# Reading a minibinder's interface with a beetle DUF3421 protein

The target is a DUF3421 domain-containing protein from the darkling beetles (Tenebrionidae), possibly a single domain of it. The binder is a helical miniprotein of 65 residues. All structures and binding effects here are model predictions, and experiments might show something different.

Target sequence: MRQAVLYFWMISACFGAGSDYYYWREFTGVVPPDALPGGKDADGRRTYIGEAYVHNHGIYVVQIYPGVKEVEVPAYGPKSASFNIKILCTEDPESFFWIKTSAKTYEKDIEGLEPVTAGYDGVGNSGVVNVGRIFYQGEVLVGDVTPYASRKGNVQLWFPFRKMERAVNFYELLVVYVPNGIEPRMGII

Starting binder: DDEEKDSWYELGMAIYAPELLDDPKIFEKLKKFVKEHPASAERIKEYINDPEELKKFEKILKLLA

Structure prediction before any mutation:
């Protein structure tokens, strides 16, 4: 666990200028005031963006429900975690954007943009995961976007829903620090 | 063009988020797209492997016709 946290910091240090705009805080059940909103539950209540460690797998994107410590984790089938959970925070929420993308067009759609780096899929040393969201059956759900070299042209969003793991091919991607003059296809959720 | 690409992504997202079609601006935009670019709209099927998602997409195309 501490080794994975150190590894994550070292990876983040190699990423673009946008990595200075966000940080991951320990989540103990209380959503801090600097948490970046991610989605919505079935009643329209705001949810947040987390990441959770799964032993022998990696660190994956999770939906954070305020006051709920246990999370579902999309990690090669649905998993759960109740500790070692972090929540995505920023002091500059206006620097974050959701953009339209698809599994086939991901690489082209992110040209000149900086996807938020969330975790790392350690299975087969697959790579860094990004953050995506989708409106699905009355909720806005966040999950793993998997831009691995082995998945070029097929970068899907993976998320847990009712104890099943789902993948979708059209979704919104979280990006940070969009330079002036770039006109990304902004999300509509 | 940029509007065509934008509409293509929104039409694909409507498979999972049919509530998008409740917005009259989005509905008219996608109706125009399907009418003007039917081949591009049809190509979304290349991204659909789930038979239930294909049924939803066919229903959406009918609604936009």
């Amino acid at each position: 666990m501490r080794q994975a946290v150190l590894y994550f910091w070292m990876i983040s240090a190699c990423f673009g200028a946008g990595s200075d705009y966000y940080y991951w805080r320990e989540f103990t059940g209380v959503v801090p005031p600097d948490a970046l909103p991610g989605g919505k539950d079935a009643d329209g209540r705001r949810t947040y963006i987390g990441e959770a460690y799964v032993h022998n797998h990696g660190i994956y994107v999770v939906q954070i429900y305020p006051g709920v410590k246990e999370v579902e984790v999309p990690a090669y089938g649905p998993k759960s975690a109740s500790f070692n959970i972090k929540i995505l925070c920023t002091e500059d929420p206006e620097s974050f954007f959701w953009i339209k993308t698809s599994a086939k067009t991901y690489e082209k759609d992110i040209e000149g943009l900086e996807p938020v780096t969330a975790g790392y899929d350690g299975v087969g040393n697959s790579g860094v995961v990004n953050v995506g969201r989708i409106f699905y059956q009355g909720e806005v759900l966040v999950g793993d976007v998997t831009p691995y070299a082995s998945r070029k042209g097929n970068v899907q969003l993976w998320f847990p829903f009712r104890k099943m793991e789902r993948a979708v091919n059209f979704y919104e991607l979280l990006v940070v620090y969009v330079p002036n003059g770039i006109e990304p296809r902004m999300g509509i959720i | 063009d940029d509007e065509e690409k934008d509409s293509w992504y929104e039409l694909g997202m409507a498979i999972y988020a049919p509530e998008l079609l409740d917005d009259p601006k989005i509905f008219e935009k996608l109706k125009k797209f399907v009418k003007e670019h039917p081949a591009s709209a049809e190509r979304i099927k290349e991204y659909i492997n789930d038979p239930e998602e294909l049924k939803k997409f066919e229903k959406i195309l009918k609604l936009l016709a």

The binder lays its first helix across the target's strands. Binder residues W8, M13, Y16, I44 and Y47 gather around target F170, while Y9 rests on the target stretch from K100 to S102. Nearby, the binder's D6 and E10 form salt bridges with target K100, and its A17 and E19 touch target F135.

Each variant is built from the best design so far and compared with it. Substitutions always refer to the binder.

## 1. What does E10Y do beside a lysine?

E10, in the first helix, pairs with target K100 and lies against target I188.

Prediction: The variant comes out behind, and the starting design stays. No reliable binding pose emerges, so the cause is uncertain, though a bulky ring may fit poorly here.

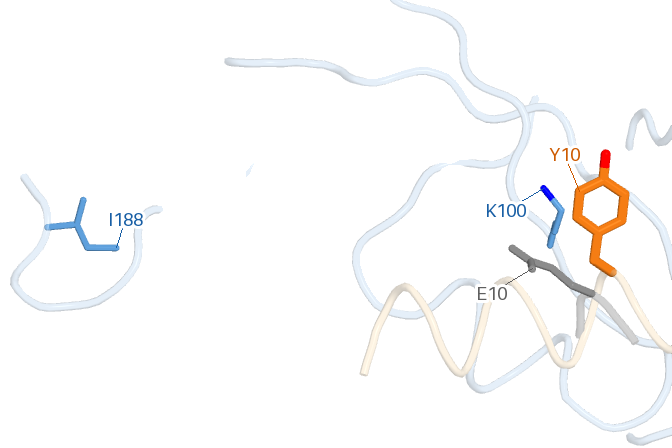
E10Y near target K100 and I188, with the old side chain gray, the new one orange and target residues blue. Each close-up shows one of several predicted models, with close polar atoms joined by dashes; the text follows the consensus of the predictions, so the two can differ.

## 2. How does the smaller ring of W8F fare?

W8, also in the first helix, rests against target F170.

Prediction: The substitution is computed to be favorable and is kept. F8 only grazes F170, but binder Y9 now reaches that ring and binder Y47 meets target S102, while E10 loses its salt bridge. The smaller ring may let its neighbors settle differently.

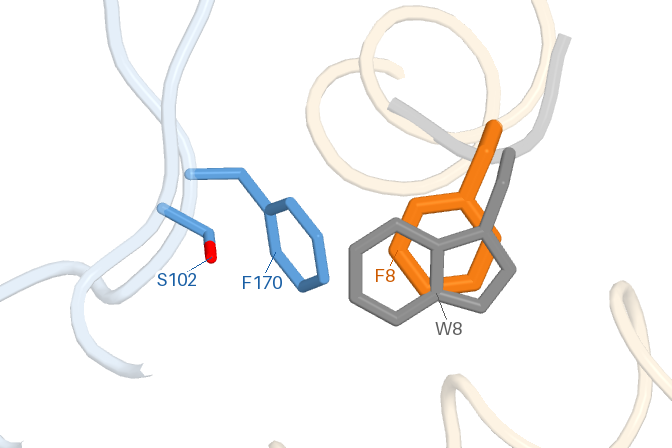
W8F with target S102 and F170.

## 3. What happens with Y9W?

Y9 touches target K100, T101, S102 and F170, and hydrogen-bonds to target T105 and D109.

Prediction: Tryptophan comes out ahead, so the best design so far now carries W8F and Y9W. W9 lies against target K100, T101, Y171 and E172 and hydrogen-bonds to the backbone of T101 and Y171. Its broad ring probably suits this spot by covering both strands.

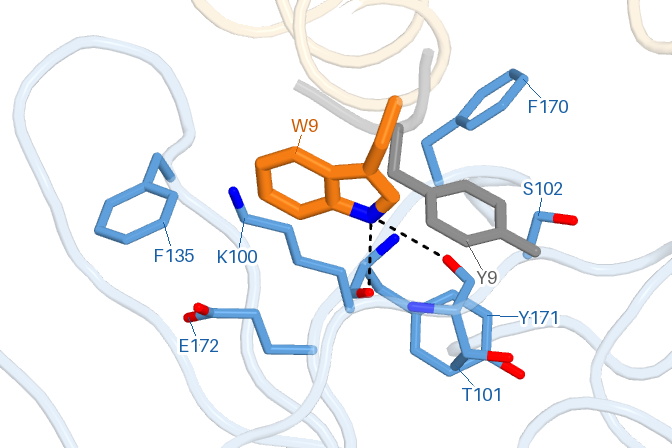
Y9W among target K100, T101, S102, F170, Y171 and E172.

## 4. What does adding a side chain with G12Y do?

G12, in the first helix, makes only glancing contact with target F170.

Prediction: This variant falls far behind, with no dependable pose. The helix probably passes too close to the target here to leave room for a ring.

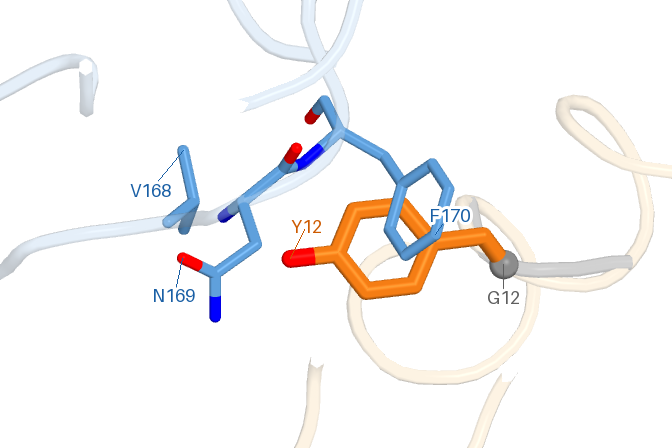
G12Y, laid onto the earlier design's pose, beside target V168, N169 and F170.

## 5. How does the charge reversal E19K play out?

E19, in the second helix, hydrogen-bonds to the backbone of target G138.

Prediction: The reversal is computed to be strongly unfavorable. K19 finds no lasting partner, and new contacts elsewhere, including binder D6 with target R185, do not compensate. Glutamate can accept a hydrogen bond from a backbone NH and lysine cannot, which may be the difference.

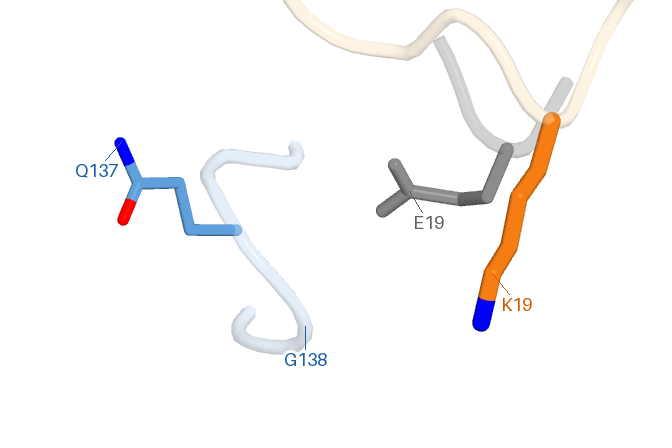
E19K near target Q137 and G138.

## 6. What follows from trimming the ring with W9A?

W9 spans the target strands carrying T101 and Y171 and bonds to both backbones.

Prediction: Alanine comes out far behind. The binder no longer has a well-defined pose, which suggests that the tryptophan anchors it.

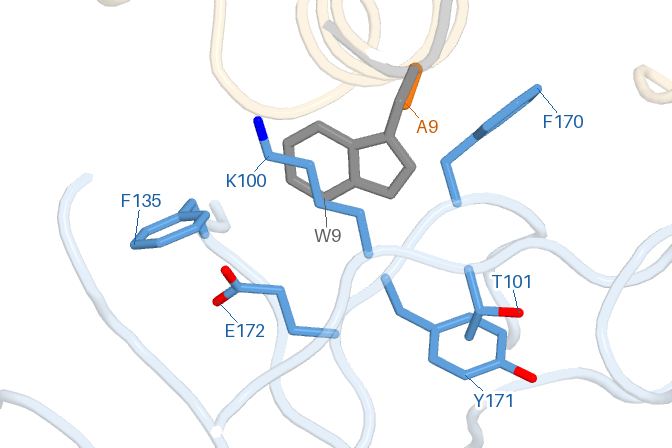
W9A, laid onto the earlier design's pose, with target K100, T101, Y171 and E172.

## 7. And what about W9H?

Histidine puts a smaller, more polar ring where W9 meets target K100, T101, Y171 and E172.

Prediction: This too is computed to be strongly unfavorable. H9 keeps the backbone hydrogen bonds but loses E172, and binder Y16 slips off target I134. Those bonds alone seem insufficient without tryptophan's larger nonpolar surface.

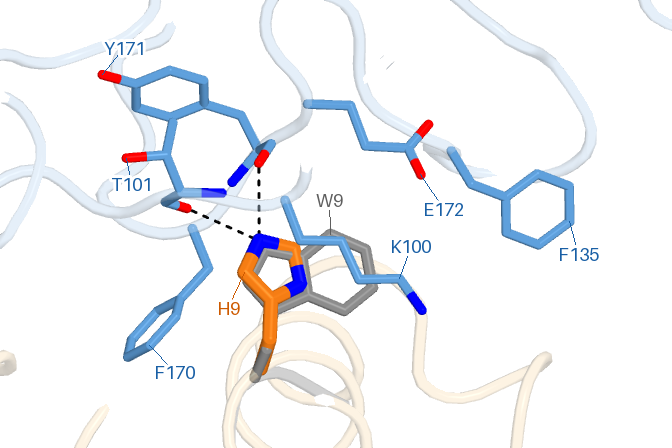
W9H with target K100, T101, F170, Y171 and E172.

## 8. How does Y16H sit at the end of the first helix?

Y16 nestles among target I134, Y136, V168 and F170 and hydrogen-bonds to the backbone of target N169.

Prediction: The variant trails by a wide margin. H16 holds on to Y136 and V168 but loses I134, F170 and the hydrogen bond. It is probably too short to do tyrosine's job.

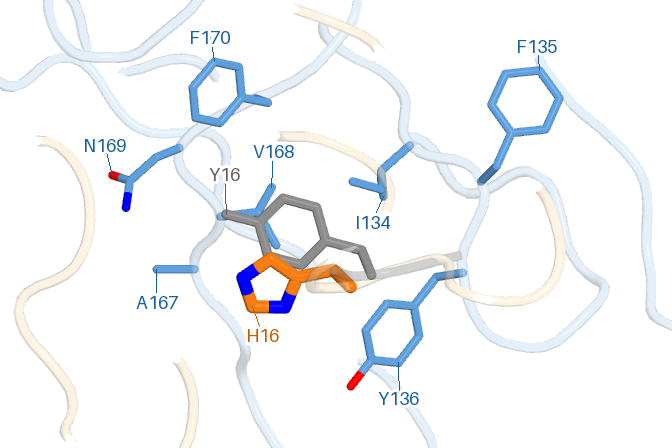
Y16H among target I134, Y136, V168, N169 and F170.

## 9. What does an aromatic ring do in E19W?

Tryptophan replaces the glutamate that bonds to the backbone of target G138.

Prediction: The result is strongly unfavorable. W19 lies against target F135, but the G138 bond is gone, as is the bond from binder Y16 to target N169. Together with E19K, this suggests that glutamate suits this loop better than a positive or bulky side chain.

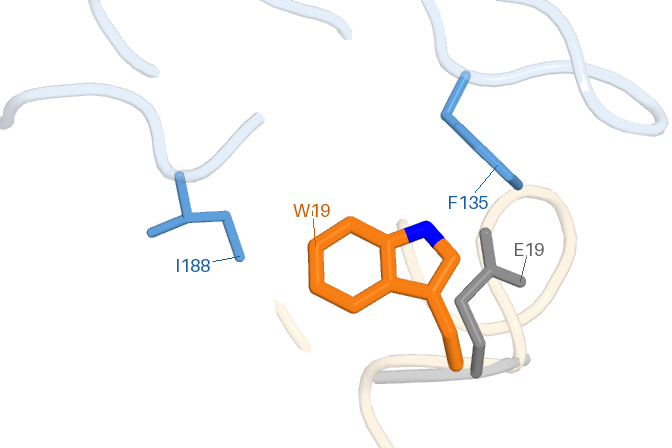
E19W with target F135 and I188, the old binder laid onto the new pose.

## 10. Which way does E10K go?

In the best design so far, E10 only brushes target K100.

Prediction: Lysine lands far behind. K10 brings a positive charge close to K100, so repulsion is a likely cause. Binder F8 also loses contact with target F170.

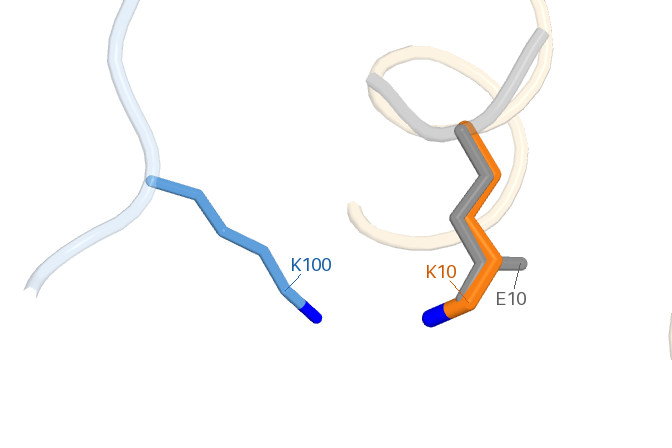
E10K beside target K100.

## 11. What does M13E do in the middle of the interface?

M13 reaches from the first helix to target I134, F135 and F170.

Prediction: The substitution is computed to be highly unfavorable, and no convincing pose remains. Burying a charge among these nonpolar side chains would probably cost water contacts that the target cannot replace.

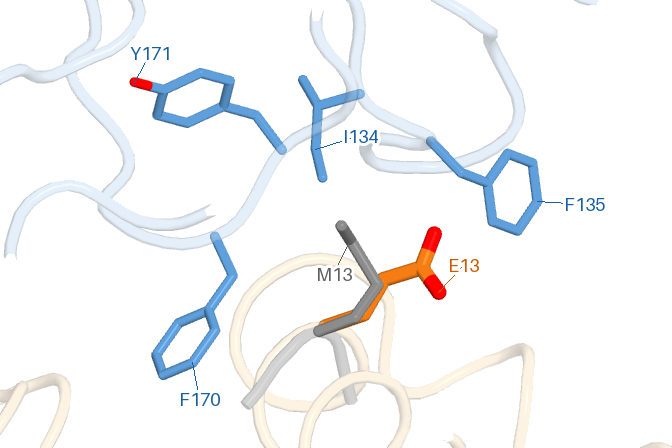
M13E with target I134, F135, F170 and Y171.

## 12. How does E46R fare at the edge?

E46, in the fourth helix, is only just in contact with target K104.

Prediction: Arginine comes out far behind. R46 touches K104 just as lightly, so the contacts do not explain the drop, although an unfavorable charge near the lysine is possible.

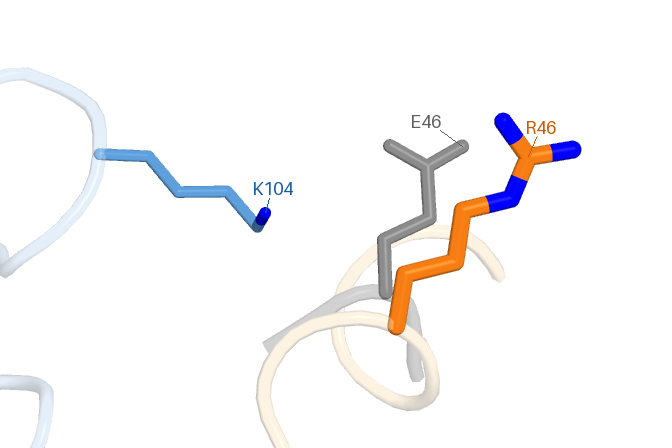
E46R near target K104.

## 13. What does removing a charge with D6A do?

D6, early in the first helix, forms a salt bridge with target K100.

Prediction: The variant is well behind the best design so far. A6 makes no persistent contact with the target, which points to the lost charge pair as the cause.

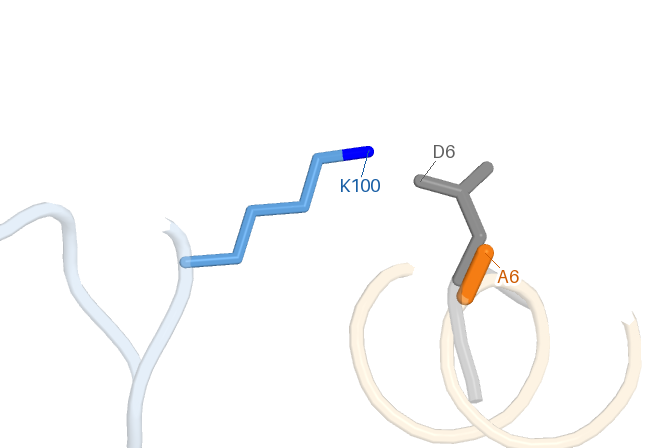
D6A beside target K100.

## 14. What comes of adding a hydroxyl with A17S?

A17 sits in the loop after the first helix, against target F135.

Prediction: Serine comes out ahead and joins W8F and Y9W. S17 keeps the contact and adds a hydrogen bond to the F135 backbone. It likely helps by supplying a polar partner with little extra bulk.

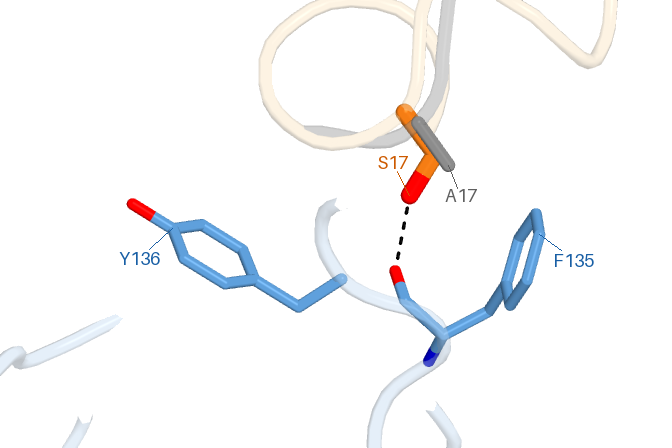
A17S with target F135 and Y136.

## 15. How does W9Y compare in this setting?

With S17 in place, W9 still bonds to the backbone of target T101 and Y171. This substitution restores the starting residue.

Prediction: The reversal is computed to be unfavorable, so W9 stays. Y9 regains its hydrogen bonds to target T105 and D109 but gives up those to the strands. Tryptophan's combination of size and backbone bonding again appears the better match.

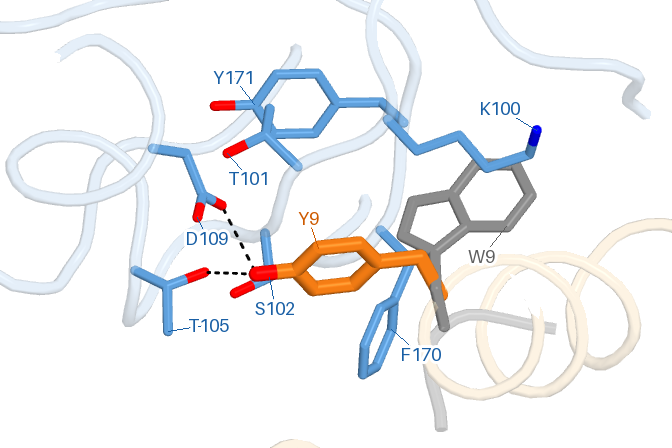
W9Y with target K100, T101, T105, D109 and Y171.

## 16. What do K5R, E10L, R43E and N49D do together?

In the first helix, K5 has no stable target contact and E10 grazes target K100. R43, in the fourth helix, and N49, in the following loop, have no regular target partners.

Prediction: The combination comes out ahead, and all four substitutions are kept. R5 forms a salt bridge with target D109 and lies against R185, despite the positive charges of R185 and K108. L10 lightly touches target I188, which binder L20 now contacts too, while E43 and D49 stay unengaged. No single substitution can be credited, since they arrive together.

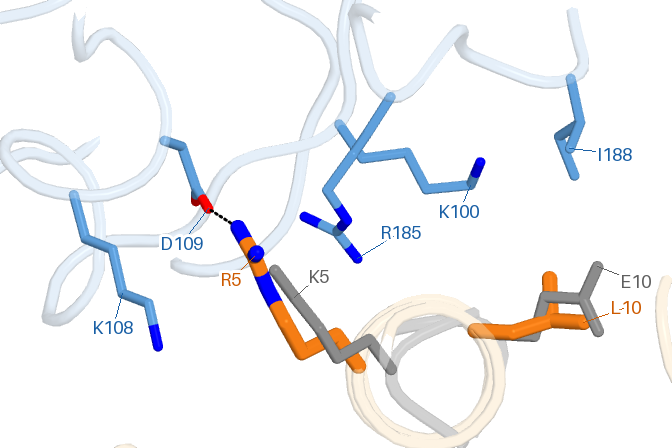
K5R and E10L with target K100, K108, D109, R185 and I188.

## 17. What does dropping a hydroxyl with Y16F do?

Y16 contacts target I134, V168 and F170 and hydrogen-bonds to the N169 backbone.

Prediction: Phenylalanine falls far behind and is not kept. F16 touches target Y136 and V168 but, like histidine, loses I134, F170 and the N169 bond. Tyrosine's hydroxyl probably holds the ring in place.

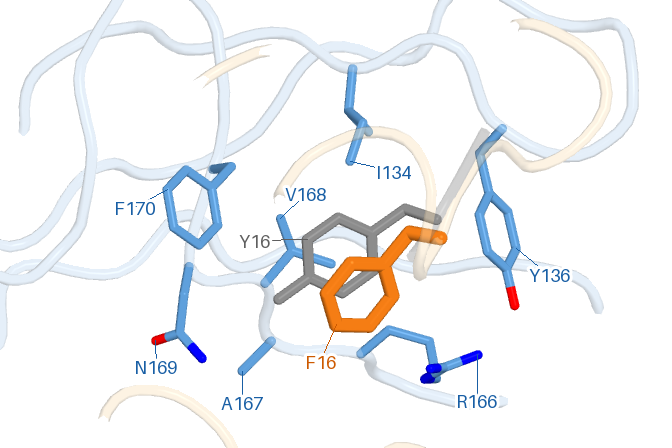
Y16F among target I134, Y136, V168, N169 and F170.

## The resulting design

The best design overall is variant 16, carrying K5R, W8F, Y9W, E10L, A17S, R43E and N49D. It comes out far ahead of the start in the prediction, with a confidently modelled interface.

Final binder: DDEERDSFWLLGMAIYSPELLDDPKIFEKLKKFVKEHPASAEEIKEYIDDPEELKKFEKILKLLA

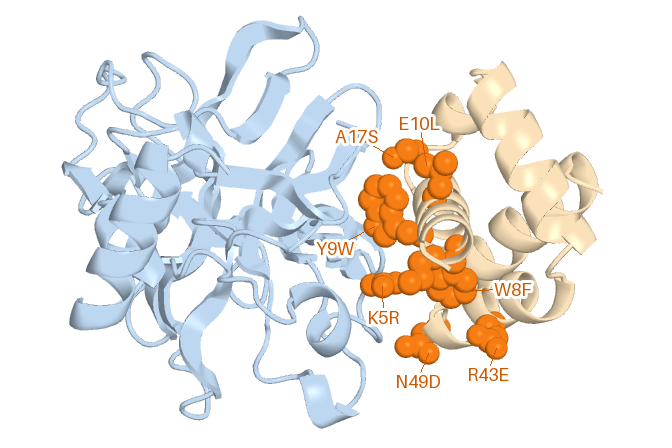
The whole final complex, with the target pale blue, the binder pale orange and the side chains that differ from the start as orange spheres.

## What this target wants from a binder

The predictions favor a nonpolar core around target I134 and F170, supplied by binder F8, M13, Y16, I44 and Y47. They also favor side chains that reach the target's backbone: tryptophan at binder position 9 for T101 and Y171, tyrosine at 16 for N169, and serine at 17 for F135. At the rim, they prefer aspartate at 6, facing target K100, and glutamate at 19 and 46.

The changes to avoid, by the same predictions, are a smaller side chain at 9, histidine or phenylalanine at 16, a negative charge at 13, and tyrosine at 10 or 12. Positive charge fares poorly at 10, 19 and 46, and so does tryptophan at 19. Position 10 need not be acidic, however, since the best design has leucine there.